User: What chemical problem does this site on the MbcA/ParS/Xre antitoxin family protein from Pseudomonadaceae pose for an antibody Fv?

Target: MLLALLWDKAWPSQGKPKWISTRRVRALAKAVNQSAIEIFGNQKETERWLKAPNKALGGNSPASLCKTEDGAIQVRRVLHAVKW

Starting Fv: VH: EVQLVESGGGLIQPGGSLRLSCVVSGFNSDAYFLSWIRQAPGKGLEWVSVIFPGGSTSYADSVKGRFTISRDSSQNTLYLQMNSLRAEDTAVYYCARGAGPLNAWGQGTLVTVSS VL: DIQMTQSPSPLSASVGDRVTITCQASQDIGNKLNWYQQKPGKAPKLLIHDASSLQAGVPSRFSGSGSGTDFTFTISSLQPEDIATYYCQQFRNGRYTFGGGTKVEIK

Folding the sequences together gives this model.
Amino acid sequence: MLLALLWDKAWPSQGKPKWISTRRVRALAKAVNQSAIEIFGNQKETERWLKAPNKALGGNSPASLCKTEDGAIQVRRVLHAVKW
Amino acid sequence: EVQLVESGGGLIQPGGSLRLSCVVSGFNSDAYFLSWIRQAPGKGLEWVSVIFPGGSTSYADSVKGRFTISRDSSQNTLYLQMNSLRAEDTAVYYCARGAGPLNAWGQGTLVTVSS
Amino acid sequence: DIQMTQSPSPLSASVGDRVTITCQASQDIGNKLNWYQQKPGKAPKLLIHDASSLQAGVPSRFSGSGSGTDFTFTISSLQPEDIATYYCQQFRNGRYTFGGGTKVEIK
Repeated sequence: MLLALLWDKAWPSQGKPKWISTRRVRALAKAVNQSAIEIFGNQKETERWLKAPNKALGGNSPASLCKTEDGAIQVRRVLHAVKW
Repeated sequence: EVQLVESGGGLIQPGGSLRLSCVVSGFNSDAYFLSWIRQAPGKGLEWVSVIFPGGSTSYADSVKGRFTISRDSSQNTLYLQMNSLRAEDTAVYYCARGAGPLNAWGQGTLVTVSS
Repeated sequence: DIQMTQSPSPLSASVGDRVTITCQASQDIGNKLNWYQQKPGKAPKLLIHDASSLQAGVPSRFSGSGSGTDFTFTISSLQPEDIATYYCQQFRNGRYTFGGGTKVEIK
């Protein structure tokens, strides 16, 4: 849940209804976090992966990309590959 | 094509040391979970160690303190450093990929620990 | 560690028989149970992941079911090429555990 809370507070959006954009992005970030916990097997390793720079994500951390819908979708694809 | 190829097995006396290698191809070793699994002659599969995509490691209790898993991403190679070898470490050693389901395996390399 | 208890072992059956292997986890593992086939002299091959999901290319006579602590692997009609040892396996908290294996033989 920490990722979702940080997401809400760090989202600068001029002219858009914040709660609409935040709700979709929060849902995607939550789904990414849940999938990562299933793959990594515990919260500690999940948080480590989410925060680390990732070559498959252009050097961005998964957590930083989960601030946008497109970024979260990209993280989910990379995470699916990591399972296998 | 995903491939894993183990090498470095052989005959060694108790108390000796041996380093196994697993050369991987078709994927970037940094991005995946990689494990060593062993099988004693006529026995079942036993997980030995895993290295995580972030470099964290985990070991079976039977090998902790004696074995070290590592990888060299520039050579796409996984290693298992085995120290203080015992007769009960005699097994075929496999490397495998996966975060739970292990969907790619090497052919195995035999380690025999005997006087 | 989570212990995996597998039965029966060994198992002898005739071609065409329905074969059932069970695996019991010492703790609730949800659906995170995988099944492998190993033929003599070969590395194990993943057949089923996450209790019931068949790997690509695996014949439909293989199936898996269960959740929590009790899991079942089934071959609906045993074929000669199914002579192998079958293993269940789980992963949690950075640790993998295999069942003891079930050797399936043709009568």

Expert: The Fv must cover hydrophobic side chains while accommodating nearby charges of both signs. With each chain numbered sequentially, heavy-chain F33 lies against target I39, F40 and V82, heavy-chain Y32, R97 and P101 meet target W84, and light-chain D50 pairs with target K83. Every structure and binding verdict here comes from computation, not experiment.

User: What does heavy-chain A99S+G100R do in CDR-H3?

Expert: It is predicted to weaken binding sharply, leaving no reliable pose. Heavy-chain A99 originally touches target I39 and hydrogen-bonds to K83, backbone to backbone, while heavy-chain G100 has no steady contact. Arginine may crowd the loop or repel that lysine, but neither substitution is tested alone.

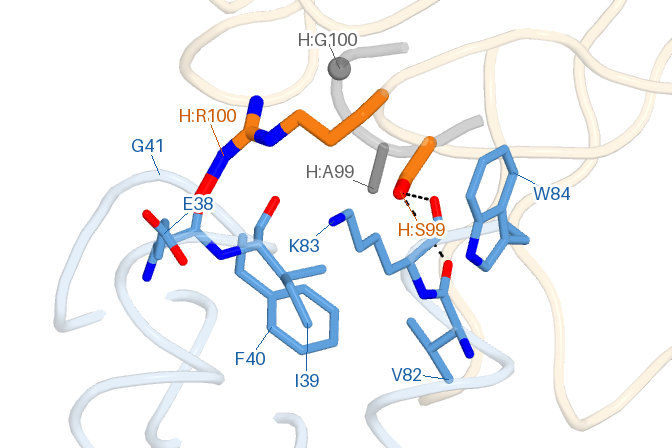
Heavy-chain A99S+G100R near target I39 and K83, with old side chains gray, new ones orange and target residues blue. Here and below, any dashes link polar atoms that lie close in one sampled model; only those that persist from model to model count as bonds in the text.

User: And heavy-chain Y32R+F33G with light-chain F91W+N93Y?

Expert: Predicted binding is much weaker. Heavy-chain R32 and G33 hydrogen-bond to the target backbone, light-chain W91 meets target K83, and light-chain Y93 only grazes the surface. But the ring covering target I39, F40 and V82 is gone and the pose shifts, suggesting that the new bonds cannot replace hydrophobic burial.

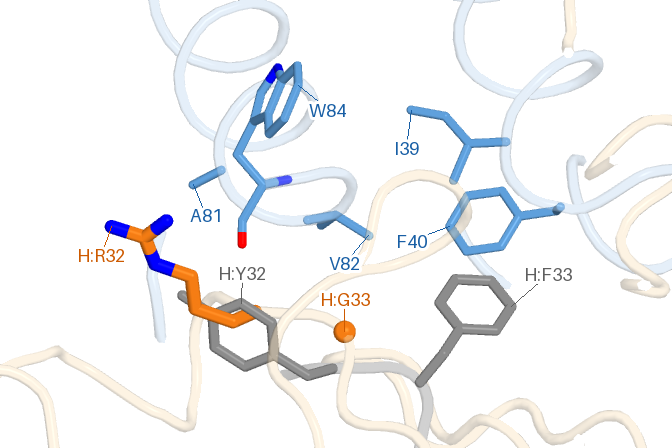
Heavy-chain Y32R+F33G beside target I39, F40, V82 and W84.

User: What about heavy-chain N28D+A31L in CDR-H1?

Expert: This pair is predicted to strengthen binding and becomes the current lead. Both original residues scarcely reach the target. Now heavy-chain D28 forms a salt bridge with target K55, heavy-chain L31 rests on target A56, and heavy-chain D30 also meets K55. Complementary charge and added nonpolar contact plausibly both help.

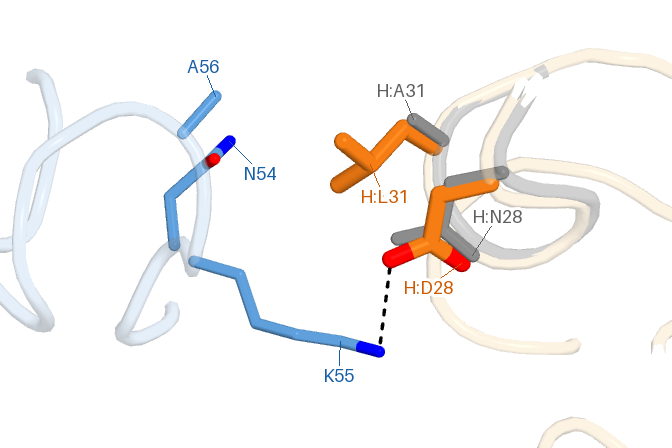
Heavy-chain N28D+A31L by target N54, K55 and A56.

User: How does heavy-chain A99S+N103A fare on that lead?

Expert: Binding is predicted to strengthen, so both substitutions carry forward. Heavy-chain S99 keeps the backbone bond to target K83, adds a hydroxyl bond to that same backbone and touches I39. Heavy-chain A103 contacts target W84, as the asparagine does. The extra bond is a likely contributor, which casts suspicion on G100R in the first step.

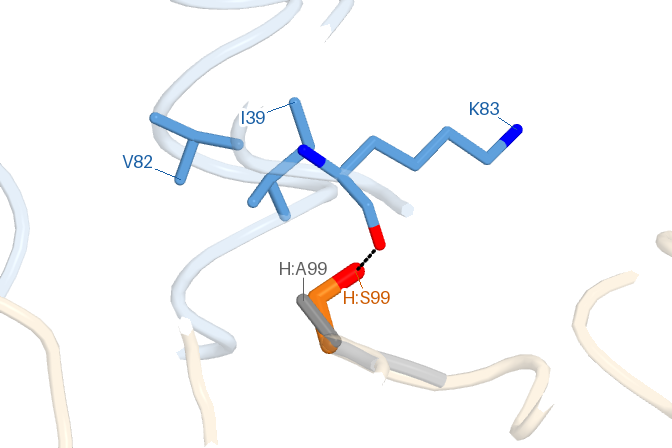
Heavy-chain A99S beside target I39, V82 and K83.

User: What follows from heavy-chain L31M+F33I+S99R with light-chain F91P?

Expert: A large predicted weakening, with no dependable pose. The heavy chain exchanges its leucine at target A56, its ring over F40 and its serine at K83, where arginine brings bulk and like charge. Proline could also distort CDR-L3. The individual effects cannot be separated.

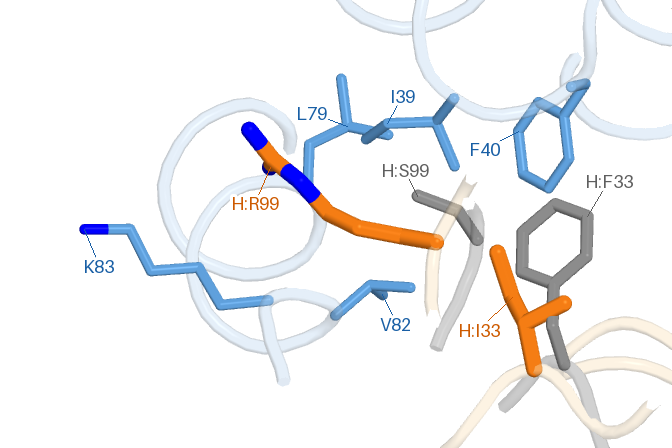
Heavy-chain S99R+F33I near target I39, F40, V82 and K83.

User: And heavy-chain G98Q with light-chain N93Q?

Expert: These are predicted to weaken binding greatly, and the placement becomes uncertain. In the current lead, heavy-chain G98 skims target K83 and W84, and light-chain N93 makes a backbone bond with target G41. CDR-H3 may lack room for glutamine, though that is an inference.

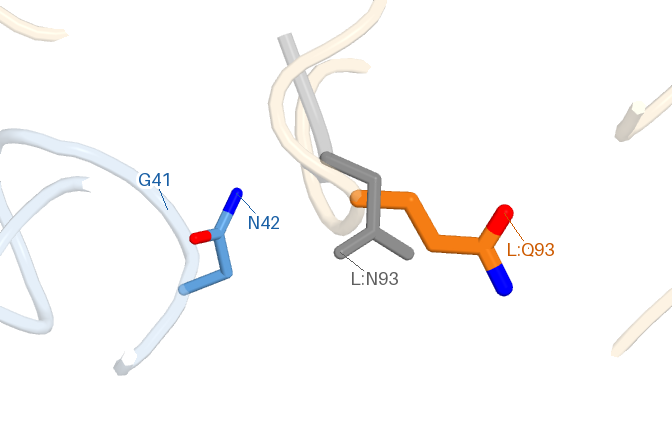
Light-chain N93Q near target G41 and N42.

User: What happens with heavy-chain D28E+P53V?

Expert: The pair is predicted to weaken binding. Heavy-chain E28 keeps the salt bridge to target K55 but loses the packing, while heavy-chain V53 retains target F40 and adds V82. Meanwhile heavy-chain D30, L31 and Y32 lose contacts with target K55, A56 and V82, respectively. Preserving charge apparently does not guarantee that CDR-H1 stays seated.

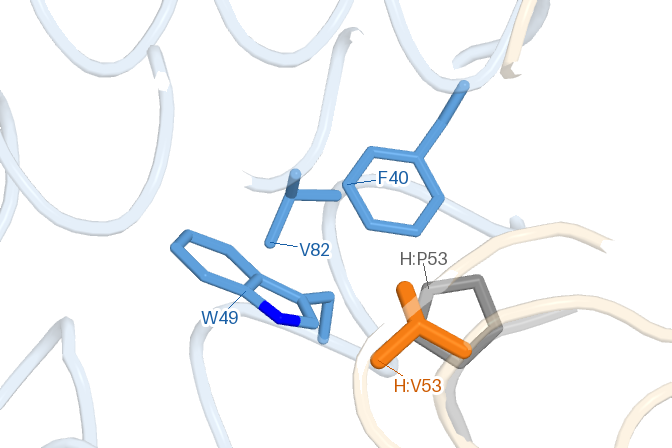
Heavy-chain P53V beside target F40, W49 and V82.

User: How about heavy-chain L31S+S56N with light-chain D50N+N93Y?

Expert: Binding is expected to weaken severely, and no convincing pose emerges. Light-chain D50N removes the charge paired with target K83, and heavy-chain L31S shrinks the side chain against target A56. Either could be costly. The other two alter residues that hydrogen-bond to target E45 and G41.

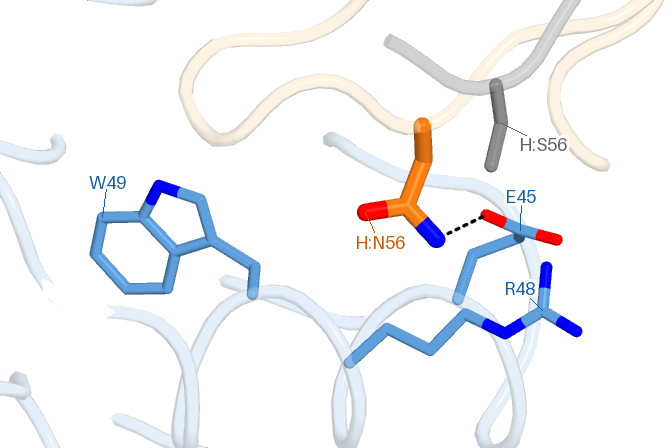
Heavy-chain S56N near target E45, R48 and W49.

User: What of heavy-chain L31F+F33P+S99R with light-chain K32I?

Expert: This set is also predicted to weaken binding heavily, without a reliable pose. It again removes heavy-chain F33 from the hydrophobic patch and introduces arginine where serine bonds to target K83. It also enlarges the residue at target A56 and removes the light-chain salt bridge to target E38, so blame remains unassigned.

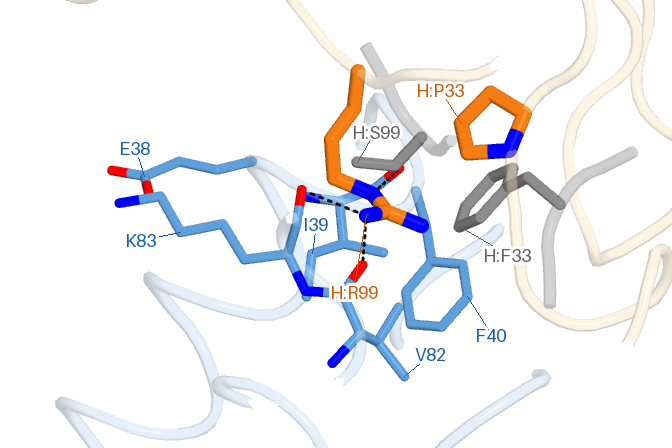
Heavy-chain S99R+F33P near target I39, F40, V82 and K83.

User: And heavy-chain G54A+S56G with light-chain G30S+N31K?

Expert: Together they are predicted to strengthen binding, and all four join the current lead. In CDR-H2, heavy-chain A54 packs against target R48 and W49, where glycine has no steady contact. Heavy-chain G56 gives up the hydrogen bond to target E45, and light-chain K32 loses its salt bridge to target E38. Neither substituted light-chain residue engages the target steadily, so the added methyl is the most visible explanation, though unproven.

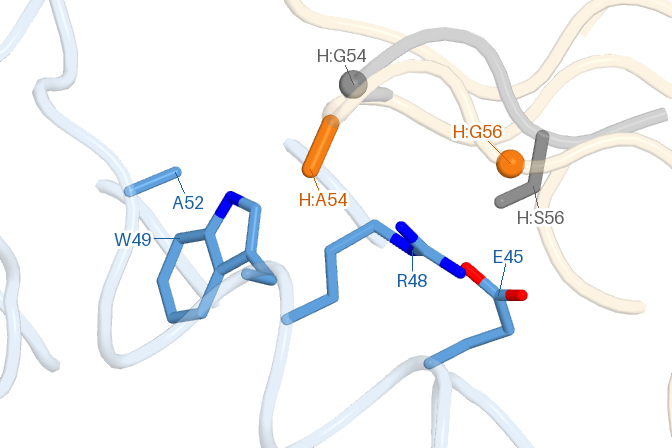
Heavy-chain S56G+G54A beside target E45, R48 and W49.

User: What does heavy-chain D30E+G56D+R97I+P101M do?

Expert: Predicted binding weakens drastically, and the pose is unresolved. Heavy-chain R97I removes a side chain that hydrogen-bonds to the backbone of target W84, and P101M replaces a rigid ring against K83 and W84. Heavy-chain D30E lengthens a partner of target K55, while G56D puts an acid near target E45. Any of these might contribute.

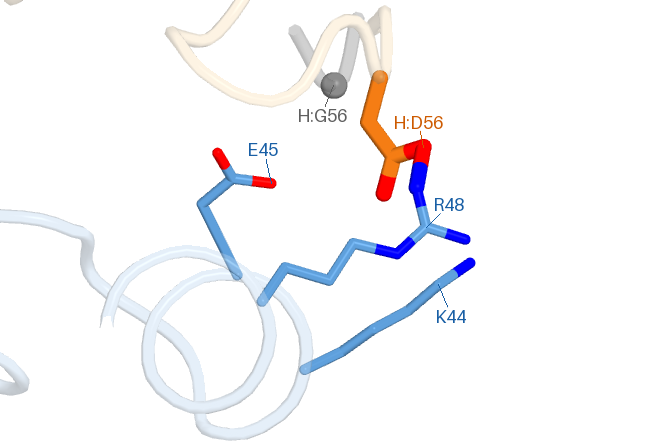
Heavy-chain G56D near target K44, E45 and R48.

User: And heavy-chain D30L+Y32L+F33Y with light-chain N93T?

Expert: The prediction is far weaker binding, with no trustworthy placement. The heavy chain forfeits an acid at target K55 and a ring against V82 and W84, and gains a hydroxyl at the hydrophobic patch. The light-chain substitution alters the residue bonded to target G41. Their effects are entangled.

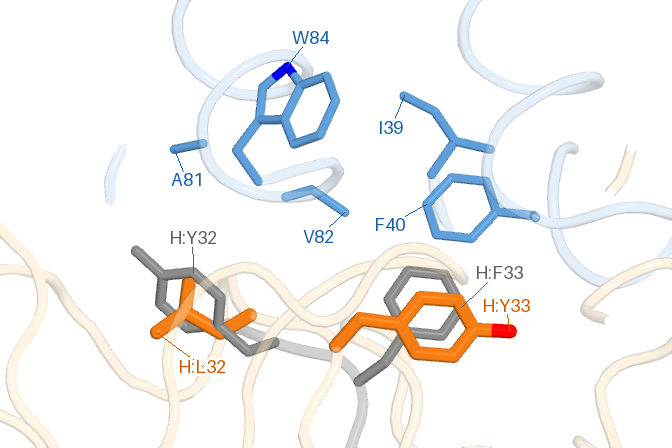
Heavy-chain F33Y+Y32L near target I39, F40, V82 and W84.

User: How does heavy-chain P53Y+S99E fare?

Expert: It is predicted to weaken binding markedly, leaving the pose uncertain. Glutamate might seem suited to target K83, but heavy-chain S99 bonds to that residue's backbone, beside I39, where a longer, charged group may not fit. Tyrosine could equally crowd the spot where heavy-chain P53 meets target F40.

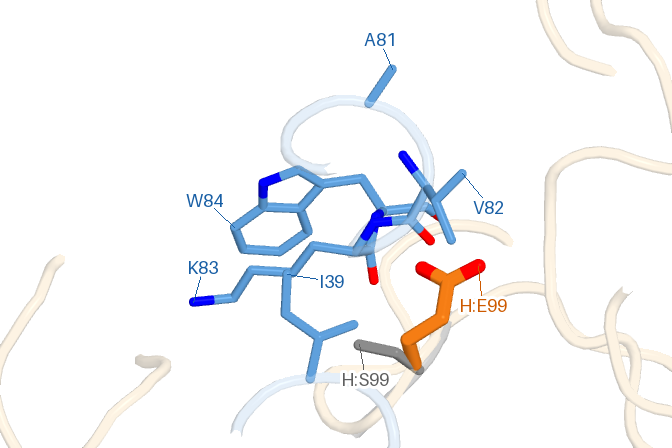
Heavy-chain S99E, laid onto the earlier design's pose, near target I39, V82 and K83.

User: What about light-chain K32W+S52T?

Expert: Predicted binding is essentially unchanged, so the current lead stays. Light-chain W32 rests against target E38, which the lysine now only brushes, and light-chain position 52 has no steady contact either way. Extra contact at this edge seems to add little.

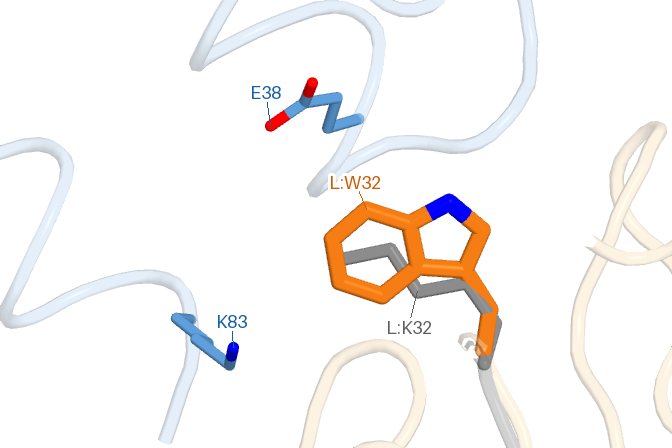
Light-chain K32W near target E38 and K83.

User: And heavy-chain A54D with light-chain N93Q?

Expert: This step is predicted to weaken binding. Heavy-chain D54 keeps the contacts with target R48 and W49 and gains a salt bridge to R48, but sits close to E45, where repulsion may outweigh that gain. Light-chain Q93 preserves the backbone bond to target G41. Because the pose survives here, G98Q looks the likelier cause of the earlier loss with two glutamines.

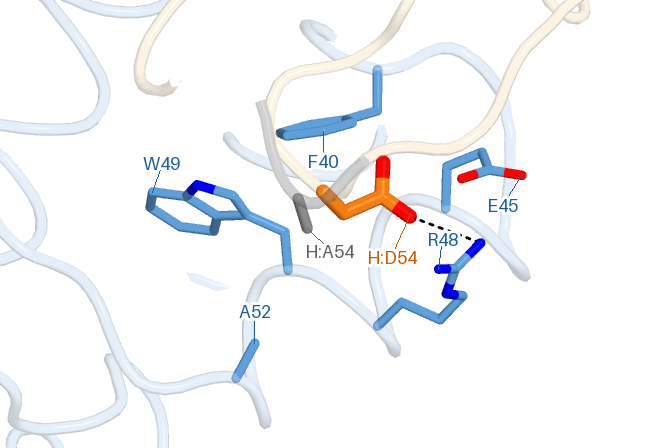
Heavy-chain A54D beside target E45, R48 and W49.

User: Which design is best overall?

Expert: The one carrying heavy-chain N28D+A31L+G54A+S56G+A99S+N103A and light-chain G30S+N31K. It is predicted to bind far more strongly than the starting Fv, with a confidently modelled interface.

Final Fv: VH: EVQLVESGGGLIQPGGSLRLSCVVSGFDSDLYFLSWIRQAPGKGLEWVSVIFPAGGTSYADSVKGRFTISRDSSQNTLYLQMNSLRAEDTAVYYCARGSGPLAAWGQGTLVTVSS VL: DIQMTQSPSPLSASVGDRVTITCQASQDISKKLNWYQQKPGKAPKLLIHDASSLQAGVPSRFSGSGSGTDFTFTISSLQPEDIATYYCQQFRNGRYTFGGGTKVEIK

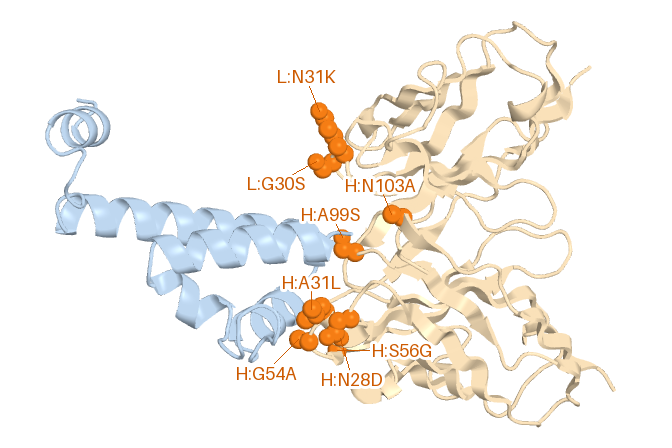
The whole final complex, with the target pale blue, the Fv pale orange and side chains that differ from the start as orange spheres.

User: So what does this target want from a binder?

Expert: The predictions favor hydrophobic cover on target I39, F40 and V82, supplied by heavy-chain F33 with help from F52 and P53, and enclosure of target W84 by heavy-chain Y32, R97, P101 and A103 and light-chain H49. They favor acids facing the lysines: heavy-chain D28 and D30 at target K55, and light-chain D50 at target K83. Heavy-chain L31 suits target A56, while small residues suit the closer fits, with heavy-chain A54 against target R48 and W49 and heavy-chain S99 bonded to the backbone of target K83.

They argue against replacing heavy-chain F33, putting long side chains at heavy-chain 98 to 100, or bringing an acid near target E45. Since every substitution comes in a group, these remain inferences about individual positions.